Biochemist: The target is a DUF3060 domain-containing protein from Roseateles, or possibly one domain of it: MICTIAIAALPLSVHAQPKGVGAIEVNDKVISISGNGHQRTFPCNGRKLEVMGSDHVVTTTGECSHVDVSGANNTVNTAIQAKGVLEVAGANQKVNWKAAGEIRQEISGSDHRIVRVP

The starting nanobody, numbered sequentially rather than by an antibody scheme, is: QVQLVESGGGLVQAGGSLRLSCAASGSISNIQEMGWYRQAPGKQRELVAAIFSKGYAVYADSVKGRFTISRDNAKNTVYLQMNSLKPGDTAVYYCNLKLRGPTPSTFYWGQGTQVTVSS

In silico complex, binder last:
């Protein structure tokens, strides 16, 4: 009994709101986003963040131990634990990251904009 | 520990096609991604295409619609079908393999294969 109600403001909702496609897997060790076009926010809680594919916009709260961004045209706003790892590969990745201490960066590919923020 | 062997490069006229292959061997587990990058003289190595462990593929805008990446999981082999080739596609093409590690991931590169597209 979906459409009759809930959707409430169900109008010409012939076209659903844009949303990403592809798997999102979250467990006590990893937050993994695959595919295309997901726009999501997760509490990282010391986990690994994996962003794979294209056109994702991902924001985390709290700190990640490891952030791994692969593919193209992804945007990631994140915080990384001291002595954590940032890996960025592919093309045109935009990563805004903060950390209270030193991190290790492994960057390959081209046209990235990777910026440490306050 | 891991070797990548590329093949299929060569000289081809504009409008033609080539198929690149890259076989991975050695101690391989936890493949996160396989892909192709290319580097023309005087330019940075740039992504061409990548295919992820769950089967999603990503392409550079310049090759979208003309190139197709595919993978044979049983053979740990990745392919790049390149159609409608243009002189601007001339470069050394490198296979890469990324193994998901505890931290950090392990990234391997092949030695490259030359693709030359004449007008």

Structural biologist: Every structure and outcome here is a computed prediction, with no experiment to confirm it.

Biochemist: For binding, is the variant with Y56F in CDR2 and F107D in CDR3 an upgrade or a downgrade?

Structural biologist: A large predicted downgrade. The binder's Y56 lies against the target's G22, S34 and G35 and hydrogen-bonds to the A23 backbone. The variant docks differently, with F56 over the target's M52, G53, S70 and G71. The binder's F107 rests on the target's A89, whereas D107 finds no lasting partner. Either swap could be responsible, and the starting design remains our template.

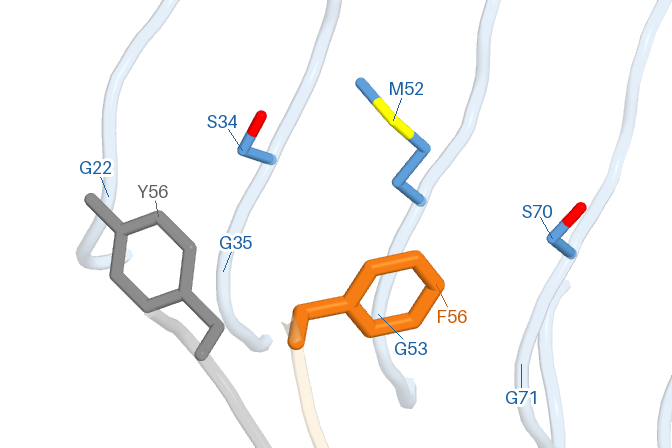
Y56F near the target's G22, S34, G35, M52 and G53, with the old side chain gray, the new one orange and target residues blue. The close-ups each come from a single predicted structure, whose polar contacts are dashed; a bond that most other predictions lack is treated as absent in the text.

Biochemist: With F107L alone, would the binder hold on more firmly?

Structural biologist: No, less firmly, by prediction. Leucine loses the contact with the target's A89 and only grazes S108. It is still hydrophobic, so the ring's size or shape probably matters.

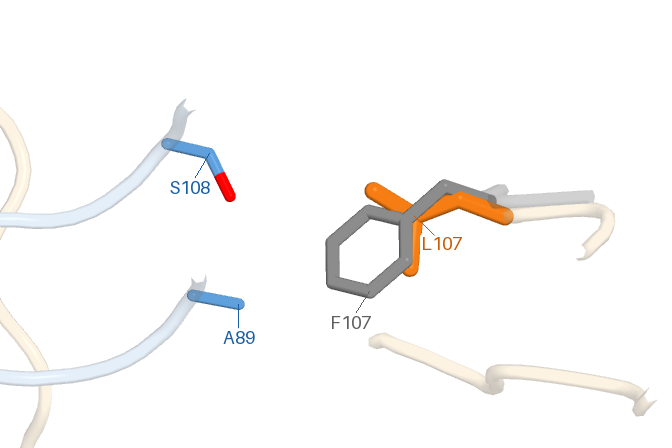
F107L with the target's A89 and S108.

Biochemist: What is the expected affinity change for V58A, in CDR2?

Structural biologist: An increase. Valine touches the target's G53, S54, G71 and A72. Alanine keeps only the two glycines, but the binder's framework D61 gains a hydrogen bond to the target's N73. A smaller side chain may let the binder settle closer to these loops. This variant becomes the template.

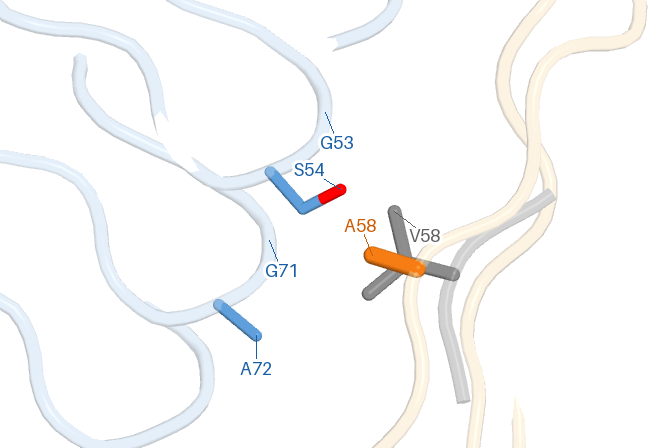
V58A with the target's G53, S54, G71 and A72.

Biochemist: Is Y56S a favourable change?

Structural biologist: No, it is predicted to be strongly unfavourable. Tyrosine covers the target's G22, S34 and G35, while serine scarcely reaches A23 and S34. The binder shifts. Its framework Y37 and L47 lose their hold on the target's G90 and A91, and new contacts, such as Y37 against the target's G71 and A72, apparently fail to compensate.

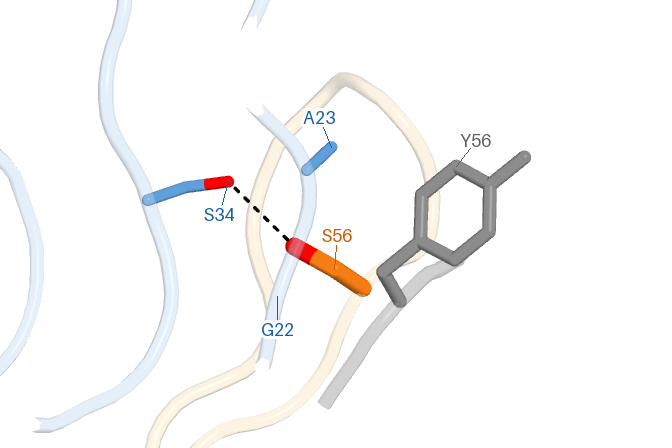
Y56S with the target's G22, A23 and S34, the old binder laid onto the new pose.

Biochemist: Would you label Y56N a gain, a loss or neutral?

Structural biologist: A large predicted loss. Asparagine gives up tyrosine's packing and just brushes the target's A23. The binder again shifts and loses the same framework contacts. Glycines leave backbone exposed for a flat ring to lie on, and a short polar side chain seems a poor substitute.

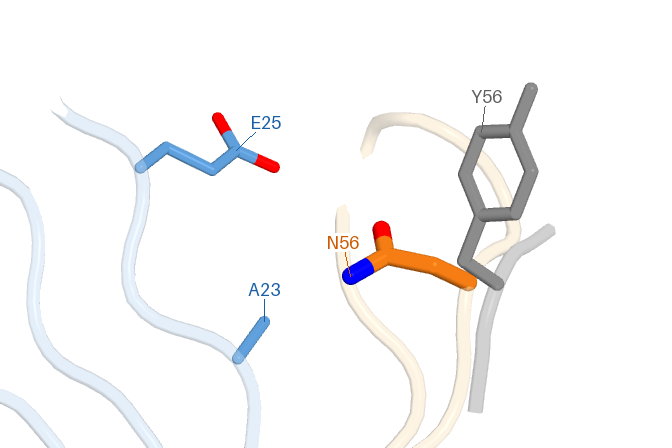
Y56N with the target's A23 and E25, the old binder laid onto the new pose.

Biochemist: Is Q32I, in CDR1, an upgrade or a downgrade?

Structural biologist: A modelled downgrade. Both side chains lean on the target's M52, but the binder's neighbouring E33 loses its hydrogen bond to the target's S70. A branched, nonpolar residue may sit awkwardly beside that polar patch.

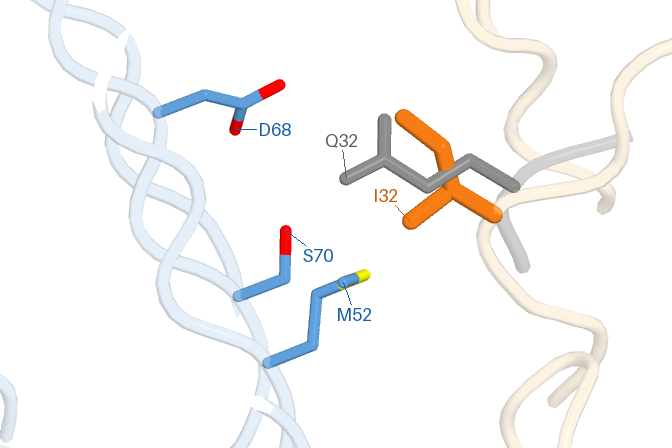
Q32I with the target's M52, D68 and S70.

Biochemist: Would Q32I together with T103G, in CDR3, give a firmer hold?

Structural biologist: No, the predicted hold is about as firm as the template's. I32 still meets the target's M52, and the binder's E33 again loses its bond. Threonine at 103 hydrogen-bonds to the target's H66 and packs against H66 and V85, while glycine hardly touches H66. Since Q32I alone does worse, T103G appears to offset it, though the contacts don't show how. The template is unchanged.

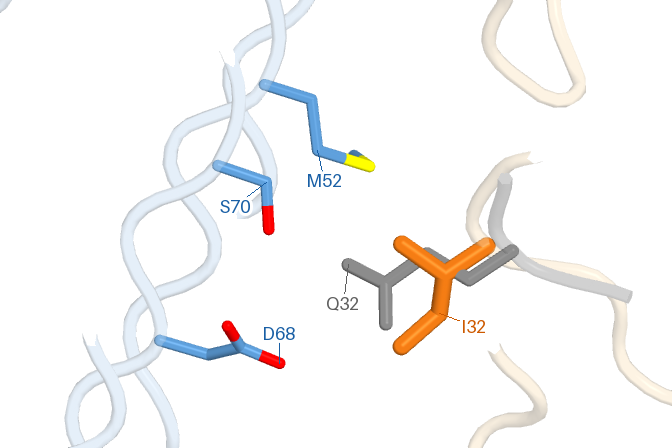
Q32I in the double variant, with the target's M52, D68 and S70.

Biochemist: What affinity change is expected for A58N?

Structural biologist: A large decrease. Alanine fits against the target's G53 and G71, but with asparagine the complex cannot be placed reliably, so there are no new contacts to interpret. A larger, polar group may not fit there.

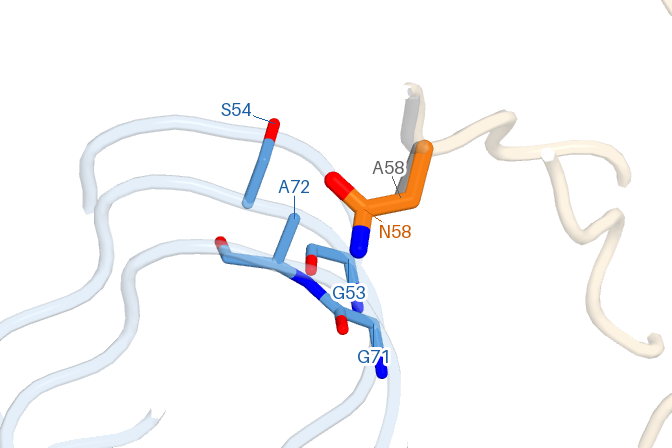
A58N laid onto the earlier design's pose, with the target's G53, S54, G71 and A72.

Biochemist: Is F52Y with A58S, both in CDR2, favourable?

Structural biologist: No, it is computed to be very unfavourable. The binder's F52 covers the target's M52, G53, S70 and G71. Tyrosine drops S70 and hydrogen-bonds to the G71 backbone. Serine trades alanine's packing for hydrogen bonds to the target's G53 backbone and S54, while the binder's D61 lets go of the target's N73. Burying hydroxyls costs them their bonds to water, which may outweigh the new ones, but we can't apportion the effect between the swaps.

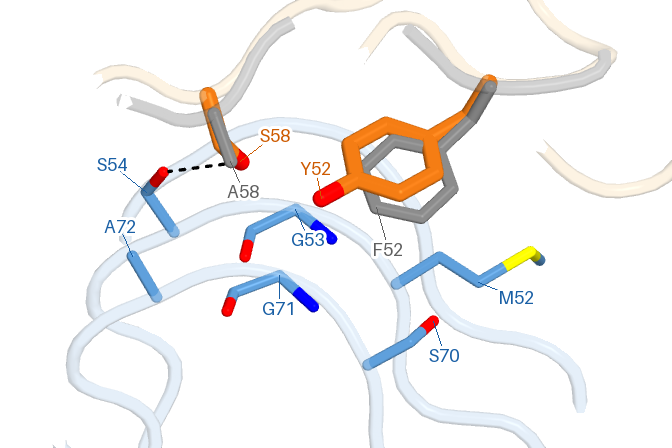
F52Y and A58S with the target's M52, G53, S54, S70 and G71.

Biochemist: Gain, loss or neutral for S105T, in CDR3?

Structural biologist: Neutral, as modelled. Serine hydrogen-bonds to the target's E87 through both backbone and side chain, and threonine keeps the side-chain bond. The binder's Q32 gains a bond to the target's D68, while its T103 loses one to the target's H66. We keep serine.

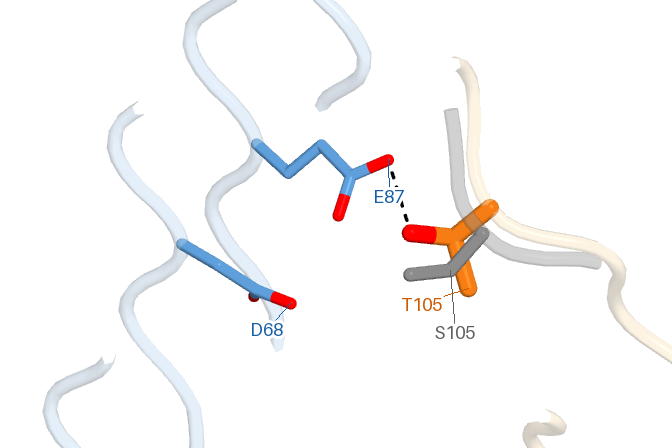
S105T with the target's D68 and E87.

Biochemist: Is S105K an upgrade or a downgrade?

Structural biologist: A steep predicted downgrade. Lysine might seem a natural partner for the target's E87, but it loses serine's bonds and makes no stable contact. The binder shifts, and its L47, D61 and K98 part from the target's A91, N73 and S70, respectively. The side chain may be too long for the site.

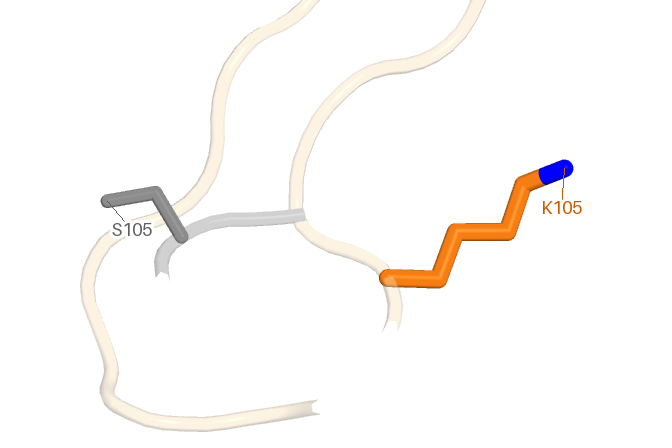
S105K, the old binder laid onto the new pose, with no target residue close enough to draw.

Biochemist: Would K54M, in CDR2, make the binder hold more firmly?

Structural biologist: No, less firmly in the prediction. Lysine packs against the target's A23 and forms a salt bridge with E25. Methionine is similarly long but uncharged, and only skims A23 and S34. The missing salt bridge is the likely cost.

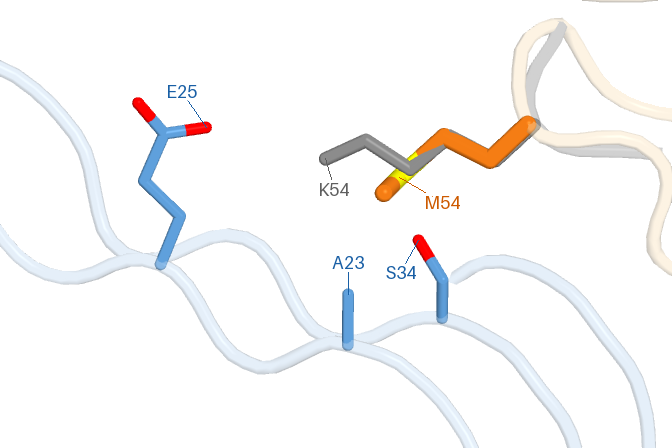
K54M with the target's A23, E25 and S34.

Biochemist: What is the expected affinity change for Y56N with S105I?

Structural biologist: A sharp decrease. N56 keeps the target's S34 and G35 but loses G22. I105 rests against the target's E87 and E106, with no hydroxyl to replace serine's. The binder's D61 and T103 also lose their bonds to the target's N73 and H66. Y56N alone already fares badly, so this says little about isoleucine.

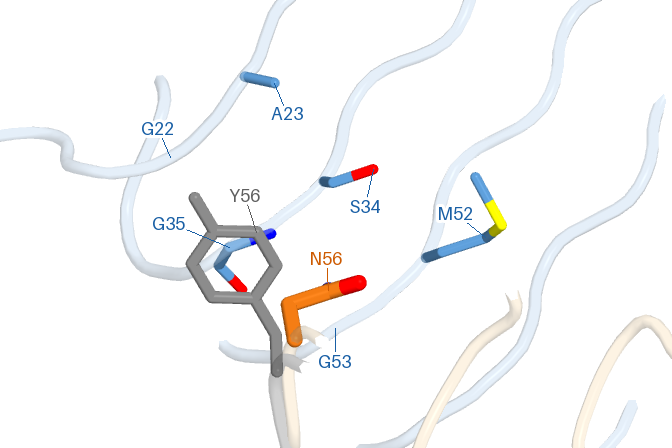
Y56N in the double variant, with the target's G22, A23, S34 and G35.

Biochemist: Is S105R favourable?

Structural biologist: No, it is predicted to be highly unfavourable. Arginine gives up serine's bonds to the target's E87 and settles on nothing else, and the binder's T103 comes away from the target's H66 and V85. As with lysine, opposite charge seems no substitute for a short hydroxyl in the right place.

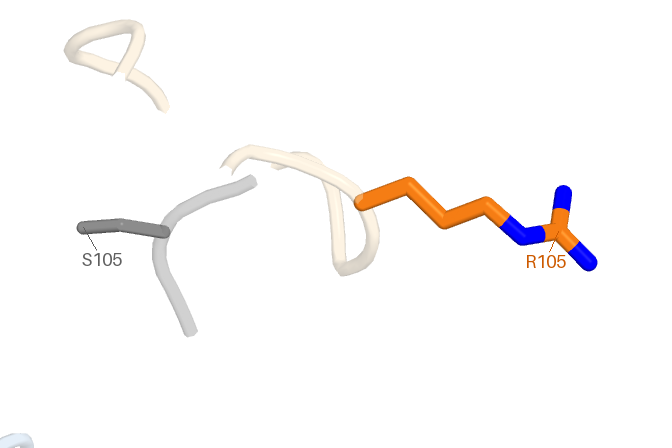
S105R, the old binder laid onto the new pose, with no target residue near enough to draw.

Biochemist: How would you label K54H: gain, loss or neutral?

Structural biologist: A predicted loss. Histidine hydrogen-bonds to the target's E25 and packs against S34, which the binder's Y56 no longer touches. Being mostly uncharged, it does not reproduce lysine's salt bridge. Together with methionine, that suggests the positive charge matters.

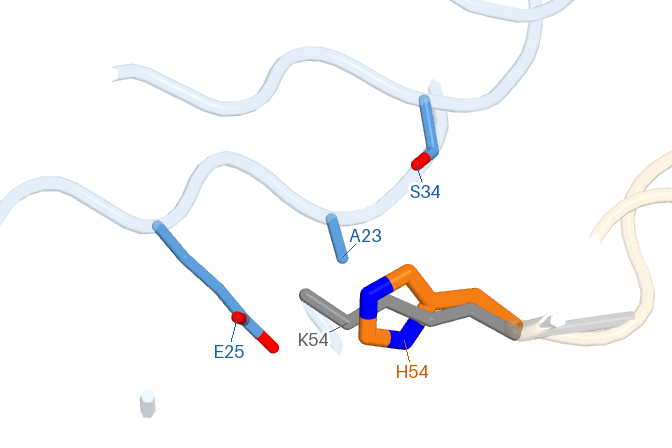
K54H with the target's A23, E25 and S34, the old binder laid onto the new pose.

Biochemist: Is E33S in CDR1, combined with T103G, an upgrade or a downgrade?

Structural biologist: A predicted upgrade. Serine gives up glutamate's hydrogen bond to the target's S70 and has no regular partner. Glycine gives up threonine's hold on the target's H66 and V85, only brushing H66 and E87. Meanwhile, the binder's Q32 gains hydrogen bonds to the target's D68 and S70. Removing a negative charge near the acidic D68 may help, as may a more flexible CDR3, but neither swap appears alone. Both join V58A in the template.

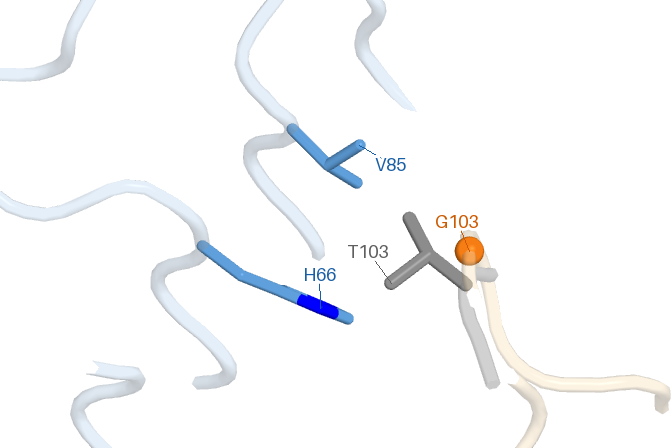
T103G with the target's H66 and V85.

Biochemist: With F52Y and A58D, would the hold be firmer?

Structural biologist: No, it is modelled as far weaker. The binder's Y52 loses phenylalanine's contacts with the target's S70 and G71 and hydrogen-bonds to the G53 backbone. Aspartate replaces alanine's packing with bonds to the target's N36 and S54. The binder shifts, pulling its Y37 and L47 off the target's G90, and its Q32 off the target's D68. New polar bonds seem to come at the expense of overall fit, though either swap could be the cause.

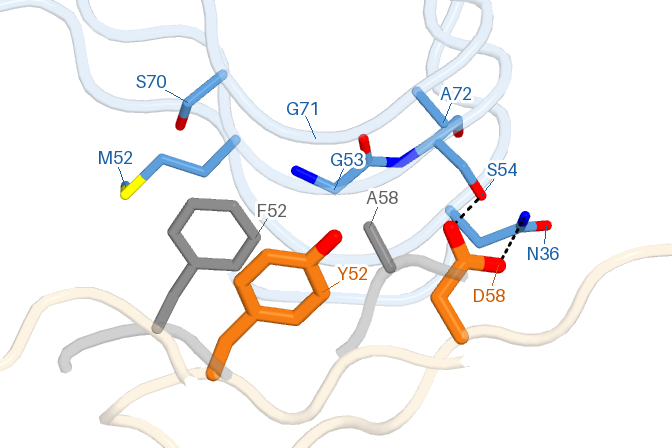
F52Y and A58D with the target's N36, M52, G53, S54, S70 and G71.

Biochemist: What affinity change is expected for K98R, in CDR3?

Structural biologist: An increase. Lysine forms a salt bridge with the target's D68 and a hydrogen bond with S70. Arginine keeps both and adds a salt bridge to E87, probably because its broad guanidinium group can span both acids. The binder's P104 also gains contact with the target's E87, while its R100 loses some packing on the target's E50. This swap is carried forward.

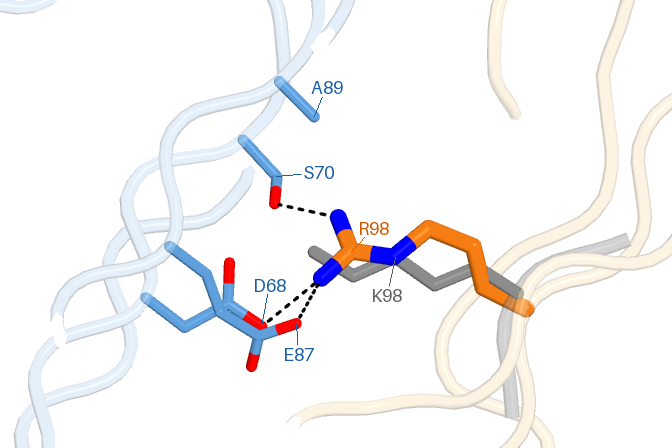
K98R with the target's D68, S70, E87 and A89.

Biochemist: Which design is best overall?

Structural biologist: That one, carrying E33S, V58A, K98R and T103G. Its modelled interface is confident, and it is predicted to bind far better than the start: QVQLVESGGGLVQAGGSLRLSCAASGSISNIQSMGWYRQAPGKQRELVAAIFSKGYAAYADSVKGRFTISRDNAKNTVYLQMNSLKPGDTAVYYCNLRLRGPGPSTFYWGQGTQVTVSS

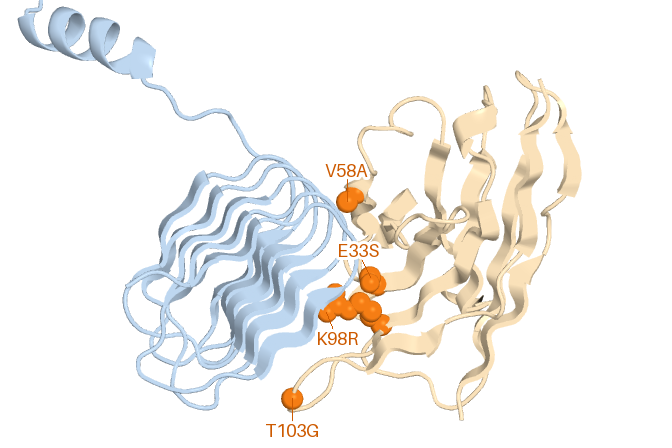
The whole final complex, with the target pale blue, the binder pale orange and the side chains that differ from the start as orange spheres.

Biochemist: So what does this target want from a binder?

Structural biologist: The predictions favour close packing over its glycine-rich loops. That means the binder's F52 on the target's M52, G53 and G71, its Y56 across the target's G22, S34 and G35, and a small alanine at binder position 58. The framework's Y37 and L47 hold the target's G90 and A91, and its D61 bonds to the target's N73.

They also favour well-placed partners for the target's acids: the binder's K54 for E25, R98 for D68 and E87, R100 for E50, Q32 for D68, and serine or threonine at 105 for E87. Small residues at binder positions 33 and 103 do well as a pair, and phenylalanine is preferred to leucine at 107.

On the binder, the predictions argue against short polar residues at 56, asparagine at 58, tyrosine at 52 combined with a polar 58, losing the charge at 54, isoleucine alone at 32, and long basic side chains at 105. Extra hydrogen bonds or opposite charges appear to help only when the rest of the interface stays seated.